Study Guide: Antibody Mutations Against a DUF3617 Family Protein

The target is a DUF3617 family protein from Hyphomicrobiales.
Target sequence: MMRRPLALLVLMAAPTLAQAAGGPLDGNYGNKEGCIYARTGDSSGADDFFLLTKEALTTSVAACEIKKIGKTHGDTTDVTFSCQAEGEDSGGDIAGKVIRTGKDAVKVTMGDGSSYGPYKRCK
Starting antibody, heavy chain (HC) and light chain (LC), each numbered sequentially from 1: VH: QVQLQQPGAELVQPGTSVRLSCKASGYSFTLFELHWVKQRPGQGLEWIGEIIPLIDKTNYNEKFKTKATLTVDKSSSTAYMQLSSLTSEDSAVYYCTRGGRGKRGFTYWGQGTLVTVSA VL: DIQMTQSPASLSASVGETVTITCRASGNINNRLAWYQQKQGKSPQLLVYNANNLADGVPSRFSGSESGTQYSLKINSLQPEDFGSYYCQHYQTFPYTFGSGTKLELK

In silico complex, binder last:
Amino acid sequence: MMRRPLALLVLMAAPTLAQAAGGPLDGNYGNKEGCIYARTGDSSGADDFFLLTKEALTTSVAACEIKKIGKTHGDTTDVTFSCQAEGEDSGGDIAGKVIRTGKDAVKVTMGDGSSYGPYKRCK
Amino acid sequence: QVQLQQPGAELVQPGTSVRLSCKASGYSFTLFELHWVKQRPGQGLEWIGEIIPLIDKTNYNEKFKTKATLTVDKSSSTAYMQLSSLTSEDSAVYYCTRGGRGKRGFTYWGQGTLVTVSA
Amino acid sequence: DIQMTQSPASLSASVGETVTITCRASGNINNRLAWYQQKQGKSPQLLVYNANNLADGVPSRFSGSESGTQYSLKINSLQPEDFGSYYCQHYQTFPYTFGSGTKLELK
Repeated sequence: MMRRPLALLVLMAAPTLAQAAGGPLDGNYGNKEGCIYARTGDSSGADDFFLLTKEALTTSVAACEIKKIGKTHGDTTDVTFSCQAEGEDSGGDIAGKVIRTGKDAVKVTMGDGSSYGPYKRCK
Repeated sequence: QVQLQQPGAELVQPGTSVRLSCKASGYSFTLFELHWVKQRPGQGLEWIGEIIPLIDKTNYNEKFKTKATLTVDKSSSTAYMQLSSLTSEDSAVYYCTRGGRGKRGFTYWGQGTLVTVSA
Repeated sequence: DIQMTQSPASLSASVGETVTITCRASGNINNRLAWYQQKQGKSPQLLVYNANNLADGVPSRFSGSESGTQYSLKINSLQPEDFGSYYCQHYQTFPYTFGSGTKLELK
């Protein structure tokens, strides 16, 4: 009678969160005014405003929902934005790229010719 | 187009709480601040506070920070304000209103909810 | 907190007249000031933002202006629909505050 021992693999309970593979949207990114807004919910109302979160890209004149986070190729992640300018009822989907330009910095380019950044990660 | 829908009236008893709703439609709910404003009959307007779904932040007028609690339900595009420990001083019309990017005042207003606190 | 001192509290005028309503801020608000119209039983409606910009759909007989911490709403050639209450509001820093209002009545 040969009994093979049953190998029960007990997984360690180490919290191995996968690093933010597949995207640079592991935090908020912005200029001074955008990062103050992200931290406090208040801004000076300055026209030079930029904030990128995993849910949206916002400026002083536009707000774009992130509809889809696509593939990452090297430092570049494809993102689909849905943008609405202030005063408009609707906008369309716009293809964009979130490009990591440093350890904690990104820039964004969009198919409509818009370009943002580079901006650092908000503290 | 942009609409903020509020119930017309709430009749409530002193010492209780009430939760007022503001159903938003016609825009991307998470991208804009919502503000709440109090108006007592025949009196001026008071800013209660704001809620910003995009960043999960609230900011209150200090006068109201123990009276009002602002929340949202993103899945239903609905903002809520709970008023606690109601007194006759809380009898008022309460508006929700949408702020804009870049601090441009309040462009869109709900129709207001008349809260009447009576014994 | 920045207080808004609005005057006059009430104003009687005839159709066709020109009126001016003022608000003074107790501190610097960097033109972060709005004017609202409220008709009885209705919600406020934005007329002017950032001191001197007309909101969409507001007739050109309305105008806003500023000098230092004093802000004015001018209504040229009053129409019957212009009677009601008017409020200023600053939004420079928290808390945002409103003026006490001006009731504009038909003479």
Every structure and every binding outcome below is computed by structure prediction; none has been measured in a laboratory.

1. Is binding gained or reduced with HC Ile55 to Phe? Ile55 sits in CDR-H2 and packs against the target's Tyr37 and Ala38. Prediction: Reduced. Binding is modelled as worse, so the working design keeps Ile55. Phe55 still covers Tyr37 and Ala38 and also reaches the target's Leu51 and Thr53, so extra contact does not bring better predicted binding. A likely reason is size: the bulky aromatic ring may fit this patch less comfortably than a smaller aliphatic side chain.

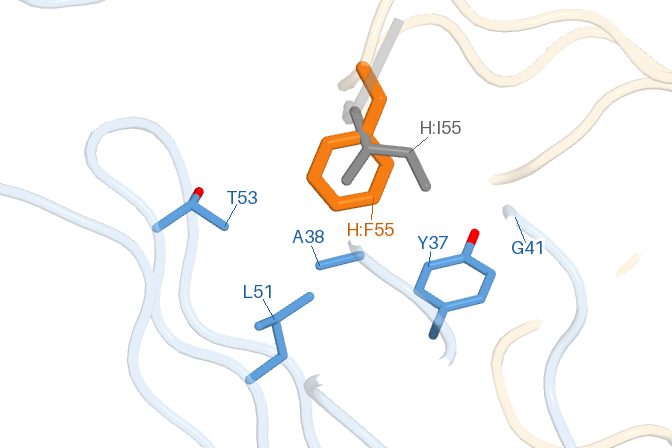
HC Ile55 to Phe, with the old side chain in gray, the new one in orange and target residues including Tyr37, Ala38, Leu51 and Thr53 in blue. Only one of the repeated predictions is pictured each time, with dashes for its possible hydrogen bonds; only those that persist from model to model count as bonds in the text.

2. Does LC Arg32 to Ser leave the binding affinity intact? Arg32, in CDR-L1, uses its side chain to hydrogen-bond to the backbone of the target's Ser44. Prediction: Yes, affinity is expected to stay about the same, and the working design is unchanged. Ser32 makes the same kind of hydrogen bond to Ser44. The inference is that a polar group matters here more than arginine's length or charge. Elsewhere, the salt bridge between HC Lys74 and the target's Glu55 disappears from the model, without a visible penalty.

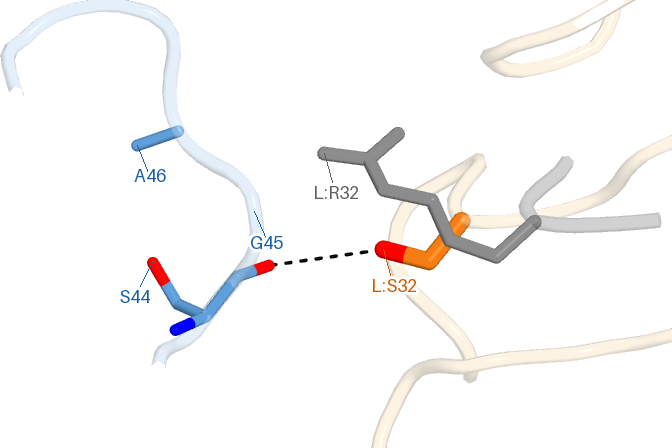
LC Arg32 to Ser, drawn with the target's Ser44, Gly45 and Ala46.

3. How would you describe the impact of HC Gly102 to Ala on binding? Gly102 lies in CDR-H3 and makes only slight contact with the target's Gly45. Prediction: Negligible, most likely. The variant is modelled as about equal, and Gly102 stays in the working design. Ala102 touches Gly45 and Ser60 just as lightly, while the backbone of neighboring HC Arg101 gains a hydrogen bond to the target's Ser43. A single added methyl group probably changes too little to matter.

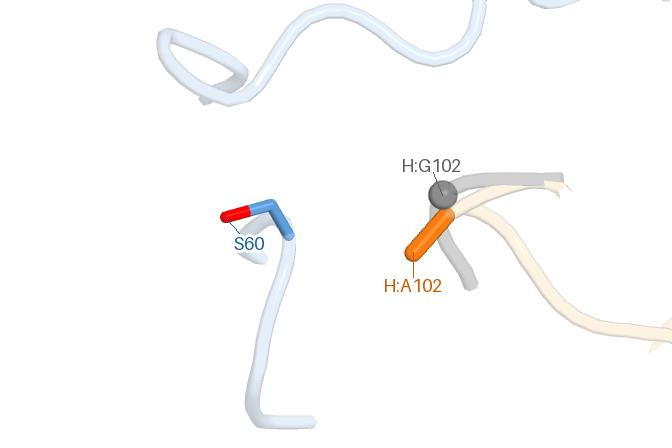
HC Gly102 to Ala, drawn with the target's Ser60.

4. What is the best estimate: does HC Ile52 to Arg strengthen, weaken or preserve binding to the target? Ile52, in CDR-H2, packs against the target's Tyr37 and Gly41. Prediction: Weakens, by this estimate, and by a large margin. The working design keeps Ile52. The model cannot place Arg52 with any confidence, so there are no new contacts to interpret. The likely problem is a long, charged side chain in a spot that held a compact, greasy one.

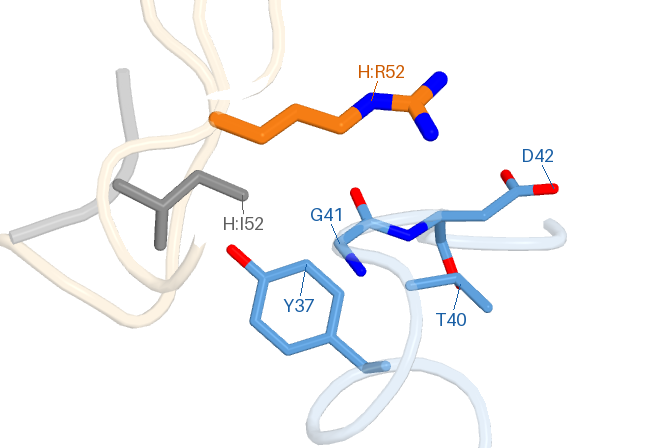
HC Ile52 to Arg, drawn with the target's Tyr37, Thr40, Gly41 and Asp42.

5. Should one worry that HC Tyr27 to Arg, Leu31 to Arg and Arg101 to Gln, made together, might wreck binding? In CDR-H1, Tyr27 grazes the target's Gln84, and Leu31 packs against Ala63 and Glu65. In CDR-H3, Arg101 packs against Phe49, Thr58 and Ser60. Prediction: Yes, binding is predicted to worsen greatly, and none of the three is carried forward. No reliable arrangement emerges for the new side chains. Charge replacing the greasy Leu31 is one plausible factor, but this trial cannot divide the blame among three mutations.

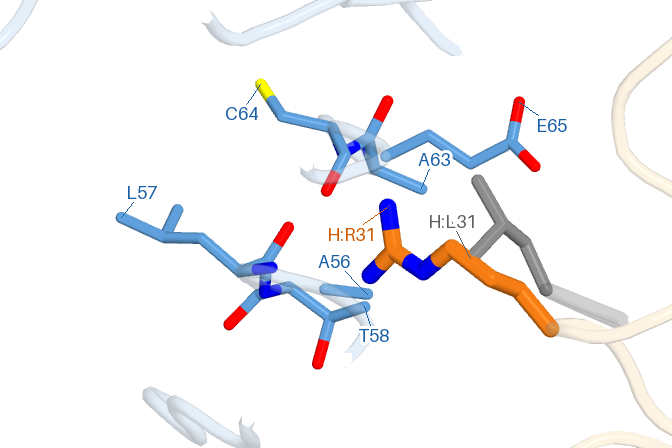
HC Leu31 to Arg, laid onto the earlier design's pose, with target residues including Ala56, Thr58, Ala63, Cys64 and Glu65.

6. Is the combination of HC Ser28 to Asn, Ile52 to Arg and Gly102 to Arg harmful or helpful to the complex with the target? Ser28, in CDR-H1, hydrogen-bonds to the target's Glu65 and packs against it. Ile52 packs against Tyr37 and Gly41, and Gly102 lightly meets Gly45. Prediction: Harmful, with binding modelled as far worse. The working design stays as it was. The interface is not confidently resolved. Since Ile52 to Arg is predicted to be just as damaging alone in trial 4, it may account for much of the loss; the other two mutations remain unjudged.

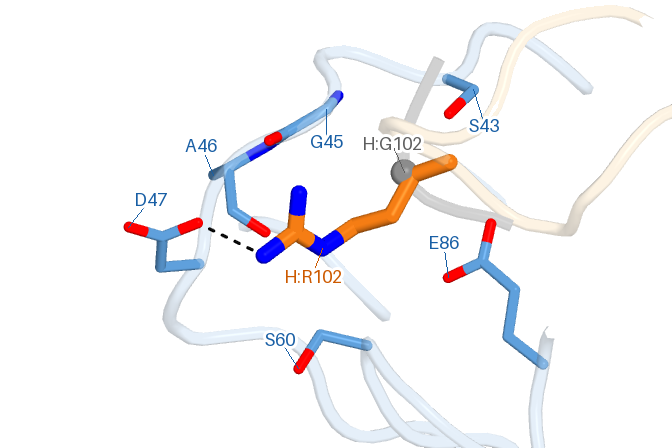
HC Gly102 to Arg, drawn with target residues including Ser43, Gly45, Asp47, Ser60 and Glu86.

7. Is binding gained or reduced with HC Leu31 to Tyr, Glu33 to Lys and Gly102 to Ser together? Leu31 packs against the target's Ala63 and Glu65. Glu33, also in CDR-H1, hydrogen-bonds to Tyr37 and packs on it, while Gly102 has its faint contact with Gly45. Prediction: Reduced, and severely. All three mutations are set aside. The model gives no trustworthy placement for the new residues. Glu33 to Lys reverses a charge beside Tyr37, which may hurt, but nothing here separates its effect from the others.

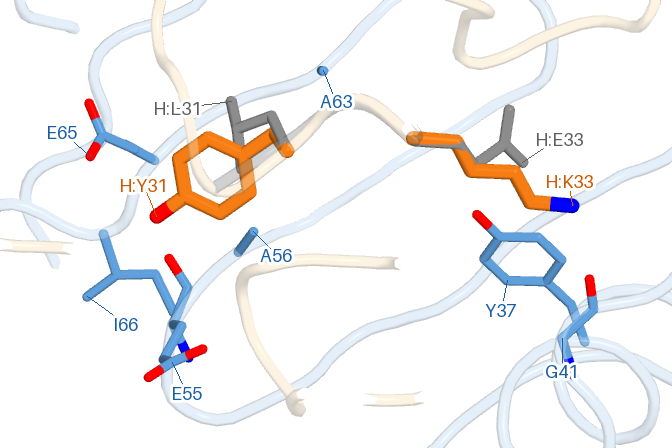
HC Leu31 to Tyr and Glu33 to Lys, laid onto the earlier design's pose, with target residues including Tyr37, Ala56, Ala63 and Glu65.

8. Does HC Ile55 to Leu leave the binding affinity intact? Ile55 packs against the target's Tyr37 and Ala38. Prediction: No, affinity is expected to increase. Leu55 enters the working design. It covers the same two residues, while nearby HC Thr30 gains a hydrogen bond to the target's Glu65, Leu31 adds Cys64, and Leu54 packs on Glu55. HC Glu33 loses its packing on Tyr37. Leucine and isoleucine are equally greasy and equal in size, so the difference probably lies in how their differently branched shapes fit.

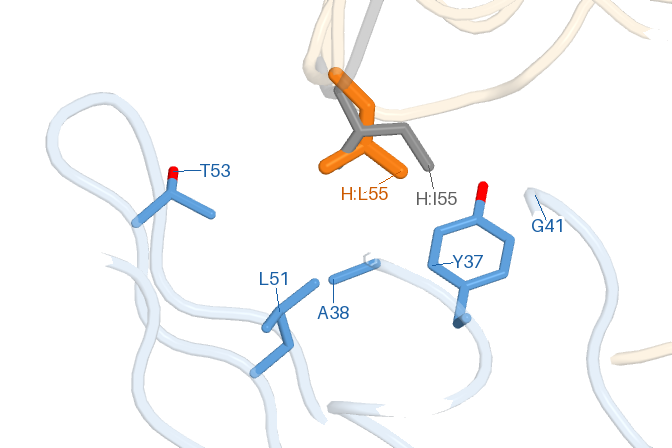
HC Ile55 to Leu, drawn with target residues including Tyr37, Ala38, Leu51 and Thr53.

9. How would you describe the impact of HC Asn59 to Gln on binding? Asn59, in CDR-H2, uses its side chain to hydrogen-bond to the backbone of the target's Thr40. Prediction: Negative, most likely. Binding is modelled as worse, and Asn59 stays in the working design. Gln59 only brushes Thr40, and the hydrogen bond is gone. Glutamine carries the same amide on a longer side chain, so length is the likely culprit.

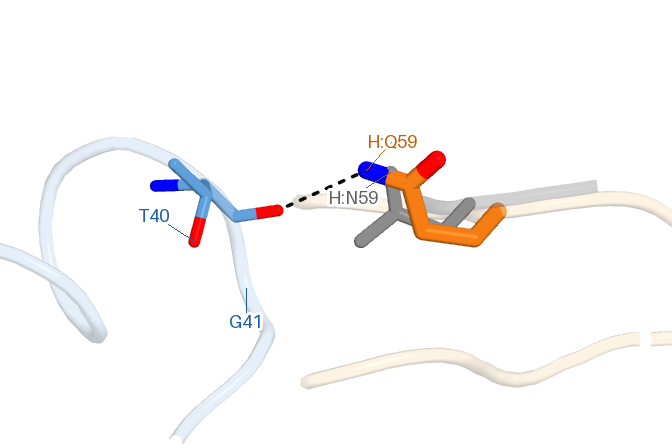
HC Asn59 to Gln, drawn with the target's Thr40 and Gly41.

10. What is the best estimate: does HC Ile52 to Met strengthen, weaken or preserve binding to the target? Ile52 packs against the target's Tyr37 and Gly41. Prediction: Weakens, by this estimate, and heavily. The working design keeps Ile52. Met52 has no dependable position in the model. Methionine is greasy too, so hydrophobicity alone does not seem to satisfy this position; its longer, more flexible, unbranched side chain may be a poor substitute for compact isoleucine.

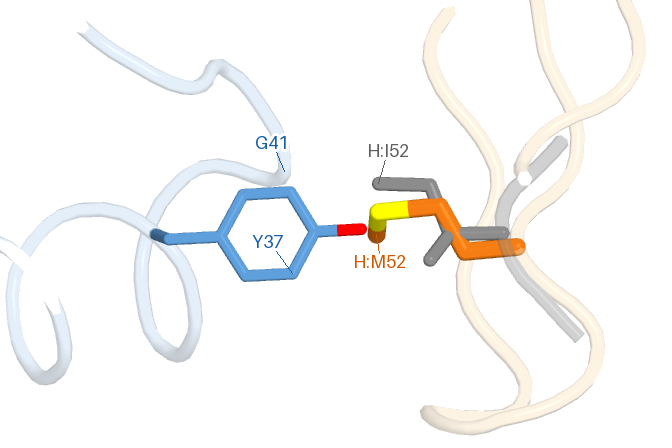
HC Ile52 to Met, drawn with the target's Tyr37 and Gly41.

11. Should one worry that LC Arg32 to His might wreck binding? Arg32 hydrogen-bonds through its side chain to the backbone of the target's Ser44. Prediction: No, it seems to leave binding about as it was. Arg32 remains in the working design. His32 keeps the hydrogen bond to Ser44, much as Ser32 does in trial 2, which fits the idea that several polar side chains can serve here. Two heavy-chain hydrogen bonds vanish from the model, from Gly26 to the target's Gly87 and from Tyr108 to Glu86, yet the predicted outcome barely moves.

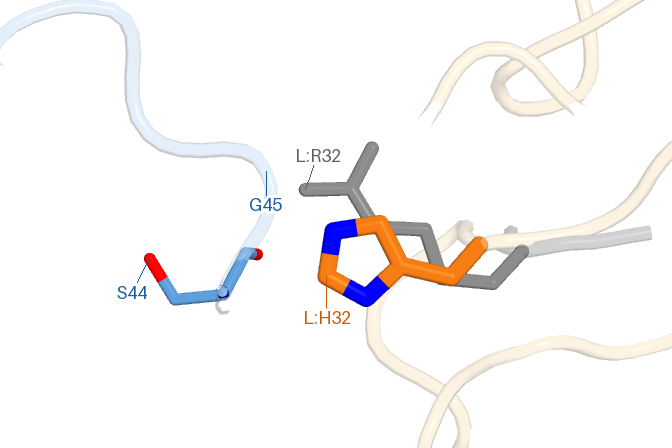
LC Arg32 to His, drawn with the target's Ser44 and Gly45.

12. Is HC Asn59 to Glu harmful or helpful to the complex with the target? Asn59 hydrogen-bonds through its side chain to the backbone of the target's Thr40. Prediction: Harmful; binding is modelled as worse. Asn59 is retained. Glu59 makes only glancing contact with Thr40 and loses the hydrogen bond, although HC Glu33 regains packing on Tyr37. Like glutamine in trial 9, glutamate is longer than asparagine, which is the simplest shared explanation; its negative charge may or may not add to the problem.

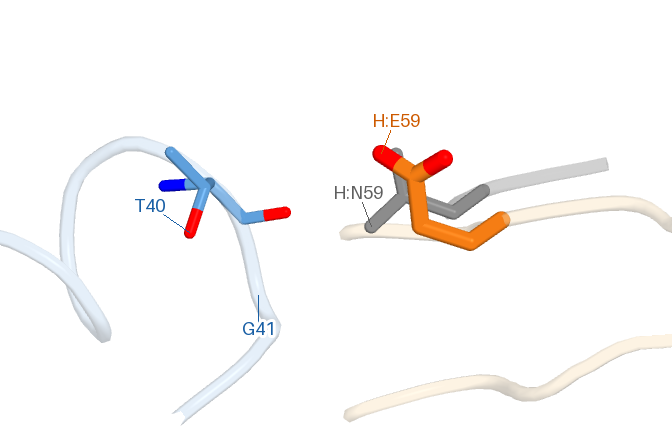
HC Asn59 to Glu, drawn with the target's Thr40 and Gly41.

13. Is binding gained or reduced with HC Leu31 to Tyr? In the working design, Leu31 packs against the target's Ala63, Cys64 and Glu65. Prediction: Reduced, by a large margin, so Leu31 stays. Tyr31 packs on Thr58 and Ala63 instead, giving up Cys64 and Glu65. HC Thr30 also loses its hydrogen bond to Glu65, while the backbone of HC Ser28 gains one to Gln84. Tyrosine's bulk and added polarity probably suit this greasy contact less well than leucine.

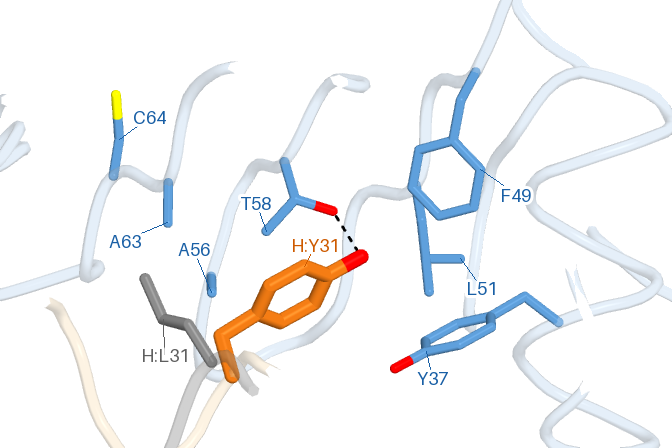
HC Leu31 to Tyr, drawn with target residues including Phe49, Thr58, Ala63 and Cys64.

14. Does HC Gly99 to Leu leave the binding affinity intact? Gly99 is in CDR-H3 but has no steady contact with the target. Prediction: No, affinity is expected to increase. Leu99 joins Leu55 in the working design. The new side chain has no steady target contact either. Instead, other heavy-chain residues gain packing: Glu33 on Tyr37, Arg101 on Ala62 and Tyr108 on Glu86. Any benefit is presumably indirect, perhaps because leucine leaves the loop less flexible than glycine does, but the contacts do not prove it.

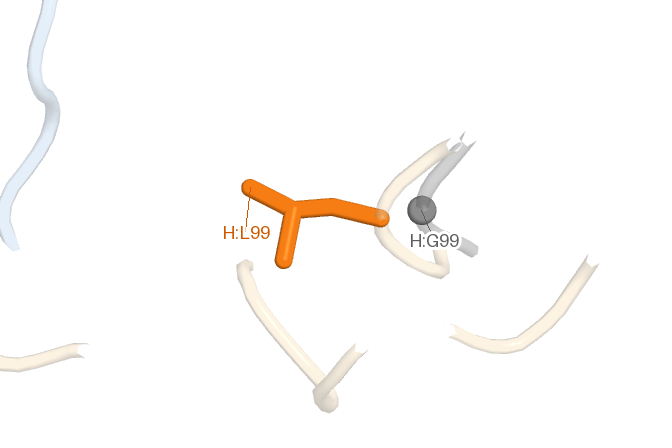
HC Gly99 to Leu, with no target residue close enough to be drawn.

15. How would you describe the impact of HC Leu55 to Ile on binding? Leu55 packs against the target's Tyr37 and Ala38. Prediction: Negative, most likely. Binding is modelled as worse, so Leu55 stays. Ile55 keeps Ala38 but loses Tyr37. HC Glu33 also loses packing on Tyr37, and HC Lys57 loses a hydrogen bond to the backbone of Arg39, despite new hydrogen bonds from Arg101 to the backbones of Thr59 and Ser60. This agrees with trial 8: leucine's shape appears to suit the patch better.

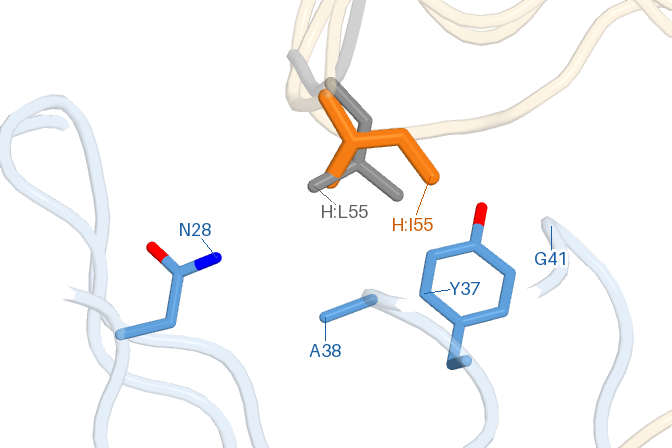
HC Leu55 to Ile, drawn with the target's Asn28, Tyr37, Ala38 and Gly41.

16. What is the best estimate: does LC Phe94 to Tyr strengthen, weaken or preserve binding to the target? Phe94, in CDR-L3, packs against the target's Gly41 and Asp42. Prediction: Weakens, by this estimate, and strongly. Phe94 is kept. Tyr94 still packs on Asp42 and even gains a hydrogen bond to the backbone of Gly41. Some heavy-chain packing disappears, from Val2 on Glu86 and from Arg101 on Ala62. These modest changes do not fully explain so large a predicted loss; the added polar hydroxyl may be unwelcome.

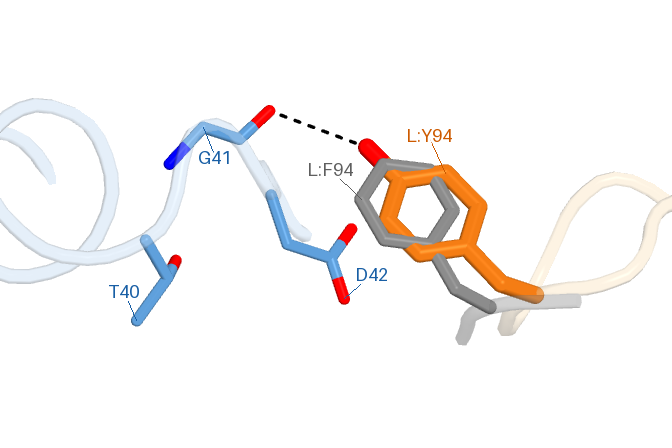
LC Phe94 to Tyr, drawn with the target's Thr40, Gly41 and Asp42.

17. Should one worry that HC Ile52 to Val, Leu54 to Val and Gly102 to Lys, made together, might wreck binding? Ile52 packs against the target's Tyr37 and Gly41, Leu54 packs on Glu55 and Ala56, and Gly102 barely meets Gly45. Prediction: No, the combination should enhance it. All three mutations enter the working design. Val52 keeps both of its contacts, while Val54 touches its surroundings only lightly. Lys102 forms a salt bridge with Asp47 and packs on Ser60. That pairing of opposite charges is a plausible source of the gain, but the three effects are not separated.

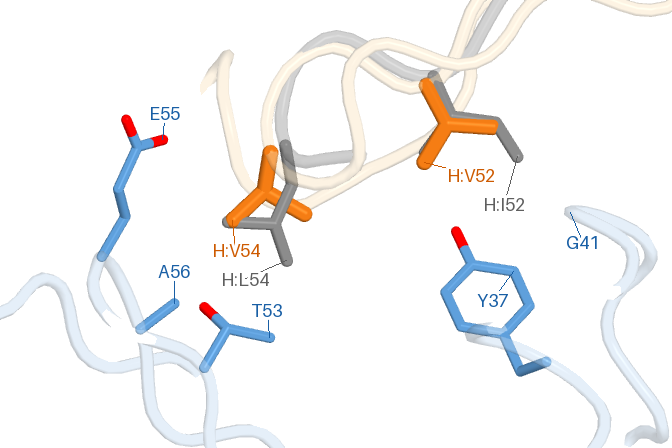
HC Ile52 to Val and Leu54 to Val, drawn with the target's Tyr37, Gly41, Thr53, Glu55 and Ala56.

The best design overall is the one reached in trial 17. It carries five heavy-chain mutations, Ile52 to Val, Leu54 to Val, Ile55 to Leu, Gly99 to Leu and Gly102 to Lys, and its light chain is unchanged. It is predicted to bind far better than the starting antibody.
Final design: VH: QVQLQQPGAELVQPGTSVRLSCKASGYSFTLFELHWVKQRPGQGLEWIGEIVPVLDKTNYNEKFKTKATLTVDKSSSTAYMQLSSLTSEDSAVYYCTRLGRKKRGFTYWGQGTLVTVSA VL: DIQMTQSPASLSASVGETVTITCRASGNINNRLAWYQQKQGKSPQLLVYNANNLADGVPSRFSGSESGTQYSLKINSLQPEDFGSYYCQHYQTFPYTFGSGTKLELK

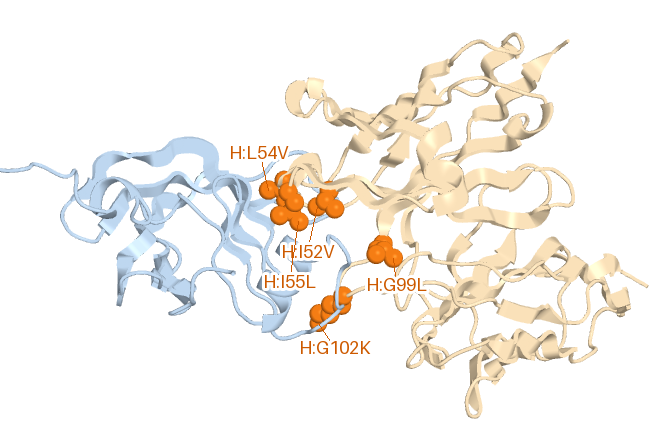
The whole final complex, with the target in pale blue, the binder in pale orange and the side chains that differ from the start as orange spheres.

What this target wants from a binder

The predictions favor compact, greasy side chains from the heavy chain against Tyr37 and its neighbors. At HC 55, leucine is preferred to isoleucine, and phenylalanine also falls short of isoleucine. At HC 52, isoleucine works and valine is accepted within a successful combination, while arginine and methionine are predicted to be very damaging. At HC 31, leucine suits the patch around Ala63 and Cys64; tyrosine does not, and arginine has failed only in company.

Polar positions differ in how exacting they are. HC 59 favors asparagine, whose side chain reaches the backbone of Thr40; the longer glutamine and glutamate lose that bond. LC 32 is forgiving, since arginine, serine and histidine all keep the bond to Ser44. LC 94 favors phenylalanine over tyrosine.

The target also offers acidic residues to positively charged side chains. In the final model, HC Lys74 pairs with Glu55, Arg98 with Glu86, Lys102 with Asp47 and Lys103 with Asp42. Lysine at 102 looks promising but is untested alone, and positions 74, 98 and 103 are never mutated, so their importance is only inferred. Leucine at HC 99 is favored without touching the target steadily. What to avoid, by these predictions, is charge or extra length at HC 52, bulk at HC 31 and 55, and the assumption that more contacts always mean tighter binding.